Researcher: How does a small protein cover a surface rich in leucine, valine and tryptophan when charged side chains lie among the oily ones? That is the problem at this site on a STAS/SEC14 domain-containing protein from Pseudomonadota.

The target sequence is: MFKVTRSGDQRIDVDFTGKLDSEAMRVALDELIQAAEGIEHGKMFYRVGSFEWPTLGAVGVELKRIPQLLRLIRQFDRVAVVADQQWLRTASEVEGALIPGLTIKAFDSIHEAQAEAWLQQ

The starting binder, a helical miniprotein of 88 residues, is: SKEEFQREYIELLKELKEKFKDYPDDPNLLEGIAAVHAVFIAQQASEKPNPKLFGEAASSIIEAVASGPDGGEKALNIAIDFIKKLLQ

The two are predicted to dock like this:
């Protein structure tokens, strides 16, 4: 399940859990790109529930959308990642450190309120 | 183990950072990150992972992304080719 909500004029919330196949990934990426339309200096709250690796087909779908996704990520100043998998938290923060103009900060689920407070700064 | 693949991924990201240390705003860096991410996820998603093929793809991406103005496109194409080989 990949649910995208535009929760404010410059804010997107994403709830991700489970496994994505090609069709689910296509729908998810279309929803994300559409929901982000018009955002500048946006904030994203990204919650990961149970994580499962996507199908290879889904990775292929994502790759075909990389140009649009790279333009989208440049629309955001902050991403708060809430995930209980330490490797996801570490990888997310390292990726953010490489992307100019973006800060990614990761929290586990017991610190979700702190993730929200950090994101609103 | 899961810790082993995390270290491999993190090391690849650090290698990209080193290649672009004088050019941190180069758009090829973002395409390089996307390419490395895609081959890493594809390797983890595969029922028949191929460590040799992964290592070759990762090394080729790192070299391609810094090779010139089209380096990001080359890196993404290497990632596509890697995924195609895993599907065979």
């Amino acid at each position: 399940m990949f649910k995208v909500t535009r929760s404010g004029d410059q804010r997107i919330d994403v709830d991700f859990t489970g496994k994505l196949d090609s069709e689910a990934m296509r729908v998810a990426l279309d929803e994300l790109i559409q929901a982000a339309e018009g955002i500048e200096h946006g904030k994203m709250f990204y919650r990961v529930g149970s994580f499962e690796w996507p199908t290879l087909g889904a990775v292929g779908v994502e790759l075909k959308r990389i140009p649009q996704l790279l333009r989208l990520i440049r629309q955001f100043d902050r991403v708060a990642v809430v995930a209980d998998q330490q490797w996801l938290r570490t990888a997310s923060e390292v990726e953010g450190a490489l992307i100019p103009g973006l800060t990614i900060k990761a929290f586990d689920s017991i610190h979700e309120a702190q993730a929200e407070a950090w994101l609103q700064q | 183990s899961k810790e082993e693949f995390q270290r491999e991924y993190i090391e690849l990201l650090k290698e990209l950072k080193e290649k672009f240390k004088d050019y941190p705003d180069d758009p090829n860096l973002l395409e390089g990150i996307a390419a490395v991410h895609a081959v890493f996820i594809a390797q983890q998603a595969s029922e028949k992972p191929n460590p040799k093929l992964f290592g070759e793809a990762a090394s080729s991406i790192i070299e391609a992304v810094a090779s010139g103005p089209d380096g990001g496109e080359k890196a993404l194409n290497i990632a596509i080719d890697f995924i195609k080989k895993l599907l065979q």

Modeller: The structures are modelled and the effects on binding are predicted from them, so nothing here is measured. Each step alters the baseline, meaning the best binder so far, and is compared with it.

Researcher: L86, on the binder's fourth helix, rests against target L56. True or false: with L86M, predicted binding falls below the baseline.

Modeller: False; it is predicted to bind about as well. Methionine meets the same leucine, so one greasy side chain seems to stand in for another. We keep L86.

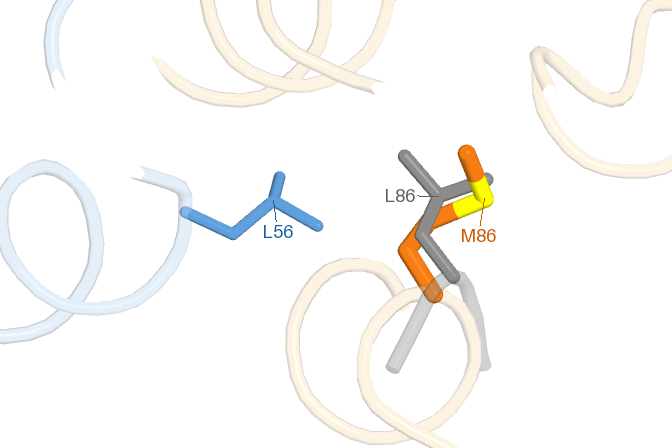
The L86M swap beside target L56, with the old side chain in gray, the new one in orange and the target in blue. Each close-up shows one of several predicted models, with close polar atoms joined by dashes; the text goes by what most predictions agree on, which may be fewer bonds.

Researcher: H37, on the binder's second helix, only grazes target E62 and E95. Say whether H37R raises predicted binding.

Modeller: It does. Arginine forms salt bridges with both glutamates. It is longer than histidine and more reliably positive, which probably lets it reach and pair with the two carboxylates. H37R enters the baseline.

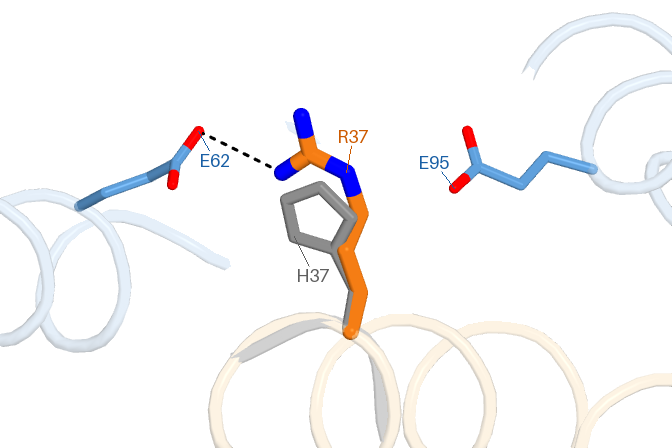
H37R with target E62 and E95.

Researcher: The binder's loop residue D25 touches target P100, and its L30 lies against target L70, R74 and I99. After D25E and L30V together, does predicted binding go down?

Modeller: No, it stays level. The glutamate still meets the proline, while valine retains only target L70. Other contacts come and go, so the losses may be unimportant or offset. Neither swap is kept.

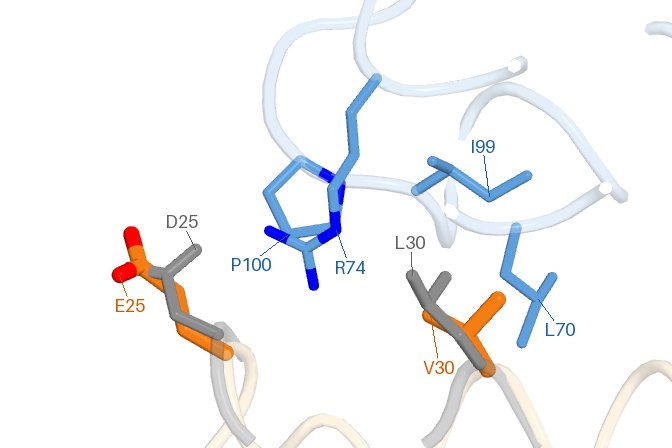
L30V and D25E with target L70, R74, I99 and P100.

Researcher: Binder I33 sits against target L98. What is the expected affinity change for I33V?

Modeller: An increase. Valine itself only brushes that leucine, but binder L30 now reaches it. Removing one carbon may let the neighbouring side chains settle better, though the contacts give no clear explanation. I33V is carried forward.

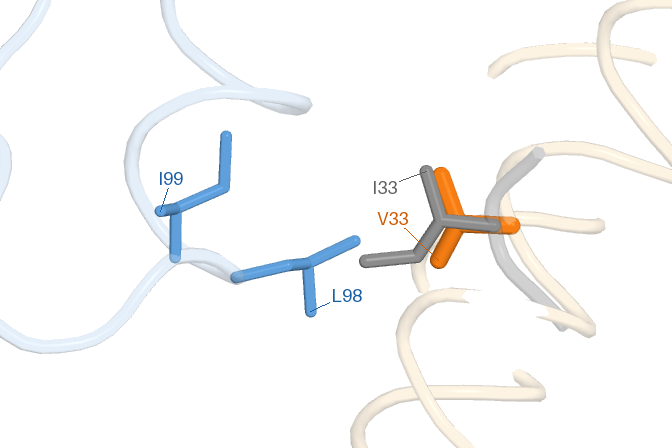
I33V near target L98 and I99.

Researcher: In the binder, Q6 on the first helix touches target W87, and I83 on the fourth touches target V59. True or false: with Q6V and I83Y, the modelled binder no longer holds as well as the baseline.

Modeller: False; it is predicted to bind better. Valine stays against the tryptophan. Tyrosine spreads over target L56, V59, G60 and L63 and hydrogen bonds to the backbone of that L56. A broad ring with a polar tip plausibly suits this patch, but the swaps come together, so neither can claim the gain alone. Both join the baseline.

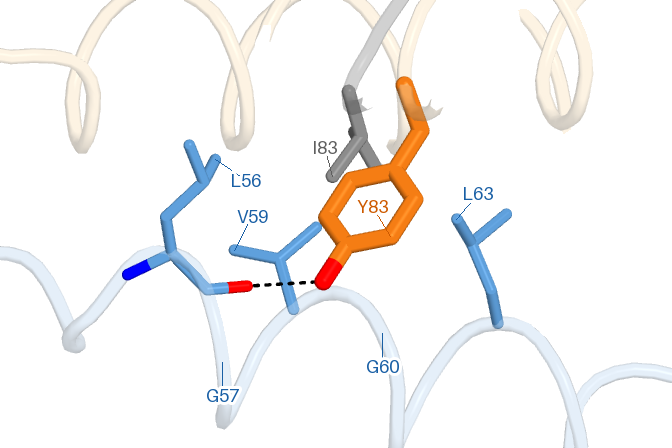
I83Y with target L56, G57, V59, G60 and L63.

Researcher: Binder V33 now rests on target L98, while binder A42 skims target L56 and V59. Say whether V33Y with A42Y raises predicted binding.

Modeller: It doesn't; it lowers it sharply, and the binder sits differently. Its Y33 meets target I66, E95 and I99, while its Y42 finds no lasting partner. One or both rings may be too large for the original fit. The baseline stands.

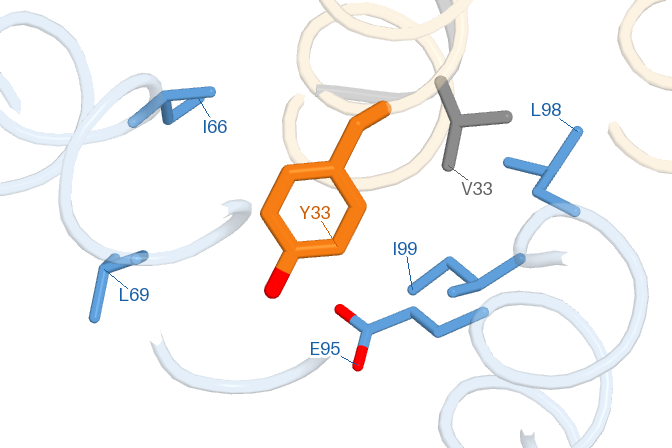
V33Y among target I66, L69, E95, L98 and I99.

Researcher: A45, further along the binder's second helix, touches target L56. After A45M, does computed binding go down?

Modeller: Yes, a long way. Methionine reaches target W53 and P54 as well as L56, but several contacts disappear elsewhere, including binder F40 with target W53. The longer chain probably acts as a wedge where alanine fits snugly, so touching more residues need not help. We keep alanine.

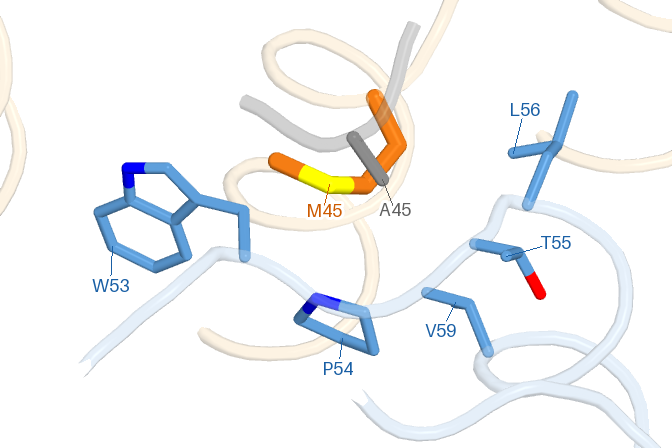
A45M with target W53, P54, T55, L56 and V59.

Researcher: Binder L87 also leans on target L56. What affinity change is expected for L87R?

Modeller: None to speak of. Arginine keeps that contact, presumably using its hydrocarbon stem while its charge stays in water. The swap is not adopted.

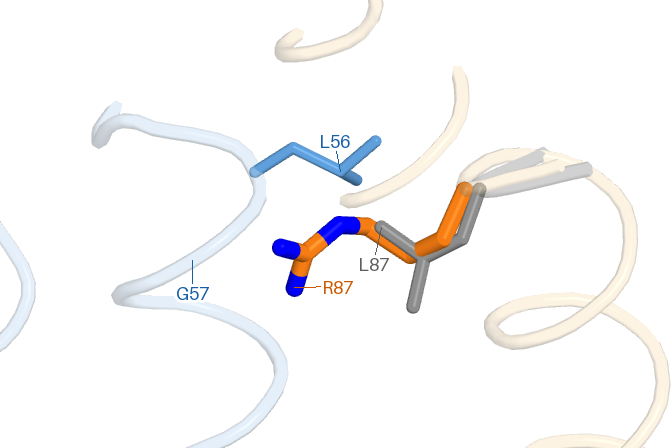
L87R beside target L56 and G57.

Researcher: Binder E31 lies against target L70, and binder A42 is just within reach of target L56 and V59. True or false: E31G with A42L weakens predicted binding.

Modeller: True, and by a lot. The binder takes a different pose, with neither new residue in steady contact with the target. Glycine removes a packing side chain and can loosen a helix. This is also the second pair in which enlarging binder A42 accompanies a changed pose, which suggests crowding without isolating it. Both swaps are dropped.

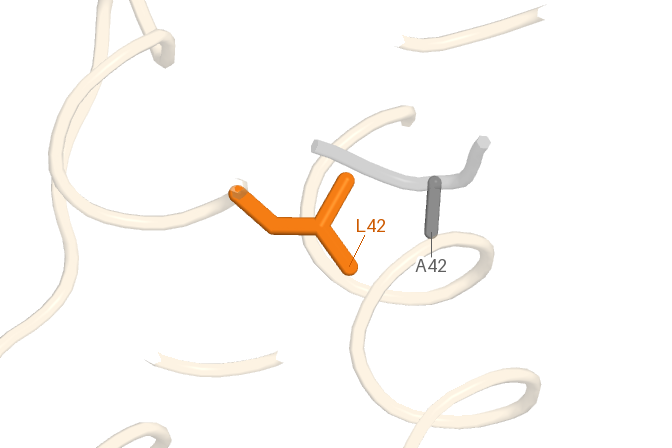
A42L, with the old binder superimposed on the new pose and no target residue near enough to draw.

Researcher: Binder L30 currently touches target L70 and R74. Say whether L30T improves computed binding.

Modeller: It doesn't; the prediction is flat. Threonine makes only glancing contact with target L70, L98, I99 and P100. Together with the earlier valine, that suggests leucine's full bulk is dispensable here. The baseline is unchanged.

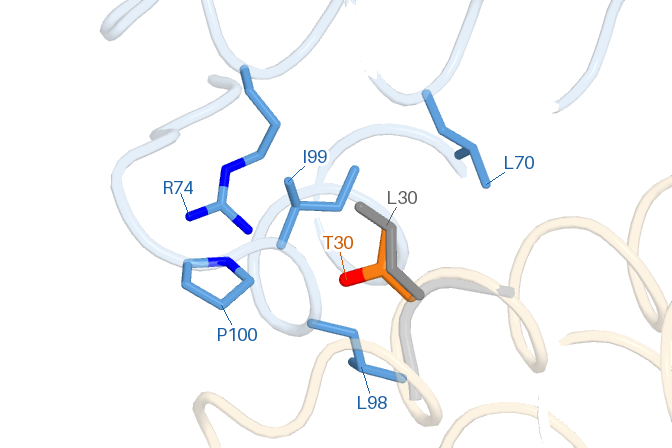
L30T with target L70, R74, L98, I99 and P100.

Researcher: The binder's loop residue P24 grazes target P100, and its A45 sits on target L56. With P24V and A45L, does predicted binding drop?

Modeller: Yes, steeply, and the binder shifts. Valine has no stable target contact, and leucine only brushes target W53. Given the result for A45M alone, bulk at binder position 45 is the likelier cause, though losing proline's rigidity could contribute. Neither is kept.

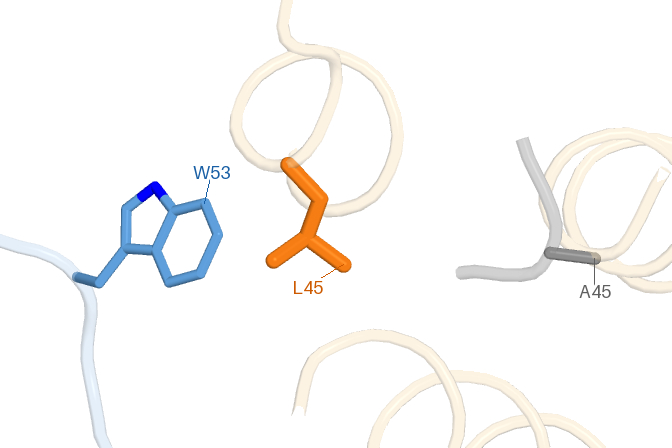
A45L near target W53, with the old binder superimposed on the new pose.

Researcher: Binder Y9 hydrogen bonds to target E95, and binder L86 now only skims target L56. What is the expected affinity change for Y9K with L86M?

Modeller: A large decrease. The binder cannot be placed with confidence, so there are no new contacts to describe. L86M makes little difference on the starting design, which points to Y9K. Lysine could in principle pair with glutamate, but it may not replace the ring's shape and the placement of its hydroxyl. The baseline holds.

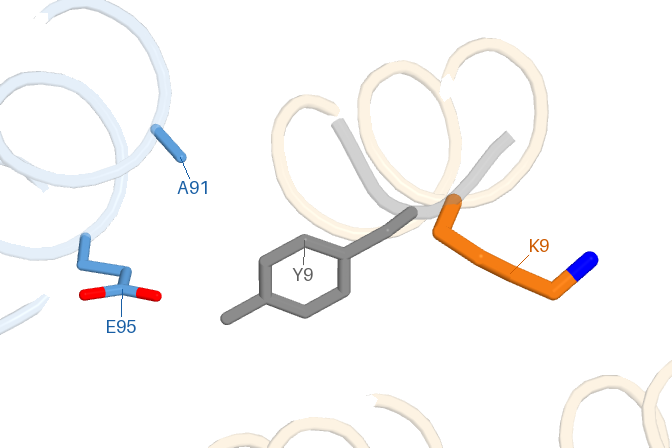
Y9K near target A91 and E95, with the variant superimposed on the earlier design's pose.

Researcher: Back to binder L30, against target L70 and R74. True or false: L30W is predicted to bind less well than the baseline.

Modeller: True. Tryptophan contacts target L70 and I99, while binder I10 trades target T90 and A91 for V94. Since valine and threonine are tolerated, this position seems to accept shrinking more readily than a large ring. Leucine stays.

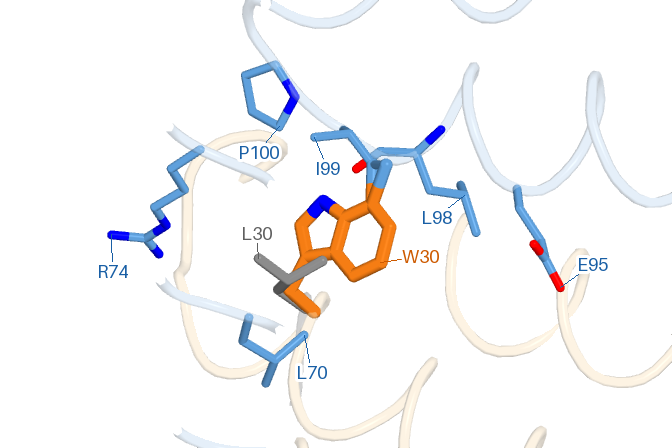
L30W with target L70, R74, E95, L98, I99 and P100.

Researcher: Binder I41 rests on target P54. Say whether I41M strengthens modelled binding.

Modeller: It doesn't; the prediction hardly moves. Methionine touches target W53 and V59 along with P54, but the cost of ordering a flexible chain may cancel the extra packing. We retain isoleucine.

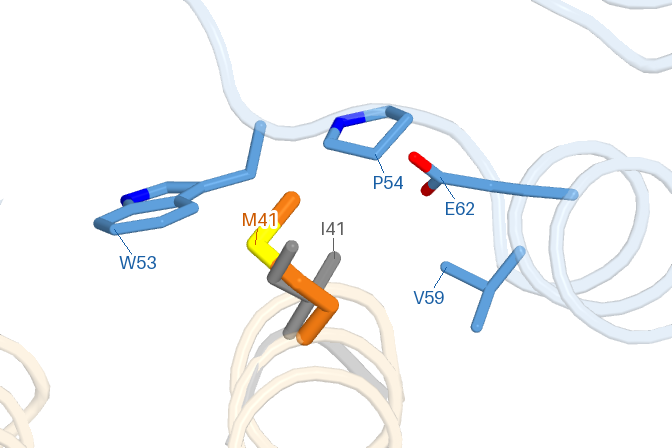
I41M with target W53, P54, V59 and E62.

Researcher: L76, on the binder's fourth helix, meets target I66. After L76R, does expected binding go down?

Modeller: No, it stays level. Arginine gives up that contact and just reaches target P67. This is probably a rim position, where a charge can turn toward water. The baseline keeps leucine.

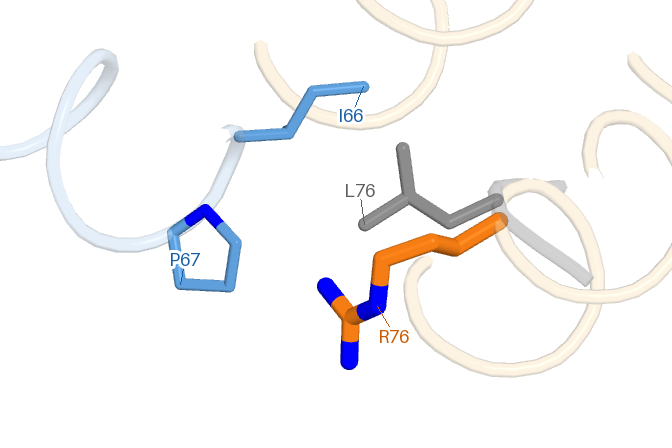
L76R beside target I66 and P67.

Researcher: Binder A38 touches target L63. What affinity change is expected from A38M?

Modeller: Essentially none. Methionine lies along target E62, L63 and I66. There appears to be room here that binder position 45 lacks, but filling it brings no predicted gain, and alanine stays.

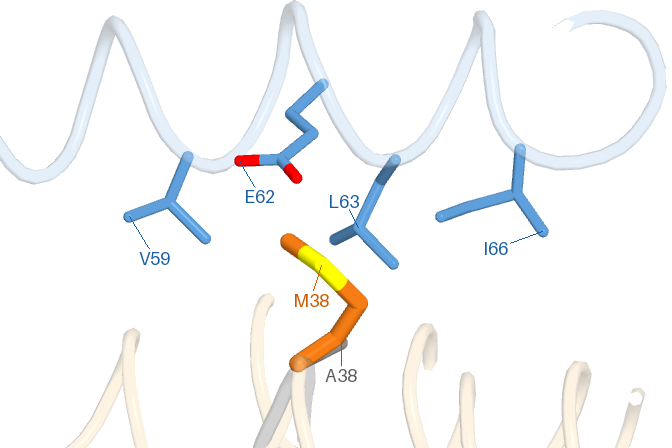
A38M with target V59, E62, L63 and I66.

Researcher: L29, near the start of the binder's second helix, lies against target L98. True or false: with L29Q, computed binding falls short of the baseline.

Modeller: True, far short. Glutamine hydrogen bonds to target R74 instead, while binder L30, A38 and L76 lose their contacts with target R74, L63 and I66, respectively. The polar bond apparently cannot replace hydrophobic packing that helps seat the helix. The swap is discarded.

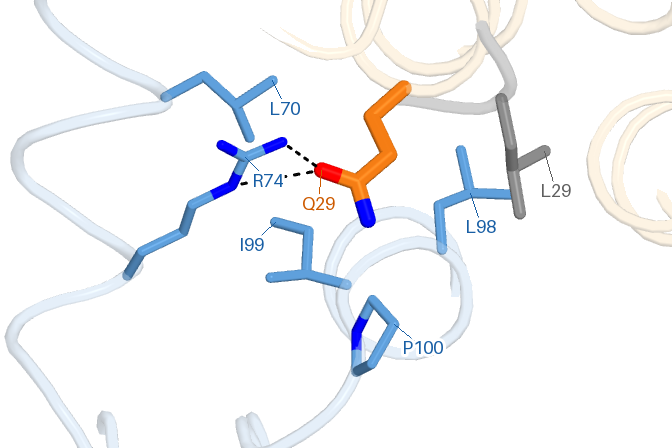
L29Q with target L70, R74, L98, I99 and P100.

Researcher: Binder A38 touches target L63, and binder L87 touches target L56. Say whether A38S with L87I raises predicted binding.

Modeller: It doesn't; the prediction is about the same. Both new residues keep their partners, probably because serine is nearly as small as alanine and isoleucine is as oily as leucine. Neither is carried forward.

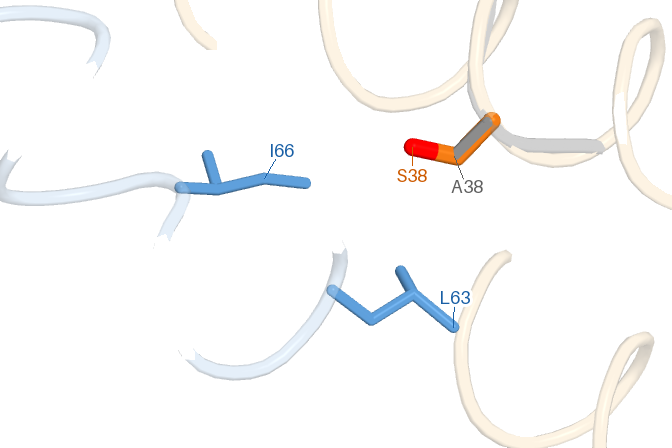
A38S beside target L63 and I66.

Researcher: Which design comes out best overall?

Modeller: The one carrying Q6V, I33V, H37R and I83Y. It is predicted to bind far better than the starting design, and its interface is modelled with confidence.

Its sequence is: SKEEFVREYIELLKELKEKFKDYPDDPNLLEGVAAVRAVFIAQQASEKPNPKLFGEAASSIIEAVASGPDGGEKALNIAIDFYKKLLQ

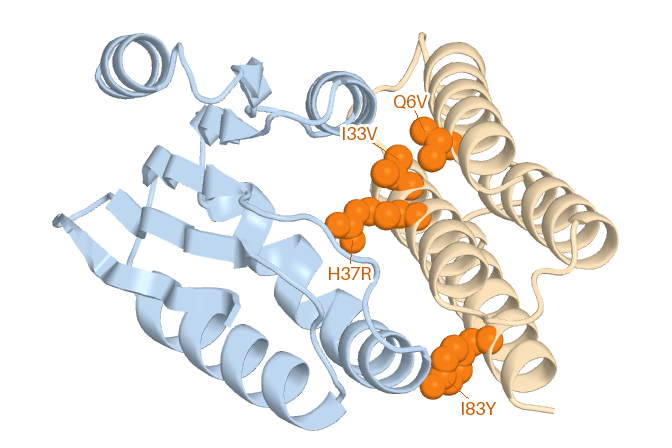
The whole final complex, with the target in pale blue, the binder in pale orange and the side chains changed by Q6V, I33V, H37R and I83Y as orange spheres.

Researcher: So what does this target want from a binder?

Modeller: The predictions favor a close-fitting hydrophobic face with a few well-placed polar groups. On the binder's second helix, that means arginine at 37 to bridge target E62 and E95, with a compact valine at 33 and leucine at 29 against target L98. On the flanking helices, they favor tyrosine at 83 over the target's L56 to L63 stretch and valine at 6 against target W87, though these are supported only as a pair. Binder Y9, hydrogen bonded to target E95, also looks worth preserving.

They argue against bulk at binder position 45, tryptophan at 30 and polar glutamine at 29. Less certainly, because the swaps are paired, they also argue against enlarging 42, a ring at 33 or glycine at 31. Binder positions 38, 41, 76, 86 and 87 tolerate the replacements tried without predicted benefit. Extra contact is not enough by itself: the predictions favor side chains that match the target's local chemistry while letting the helices stay seated.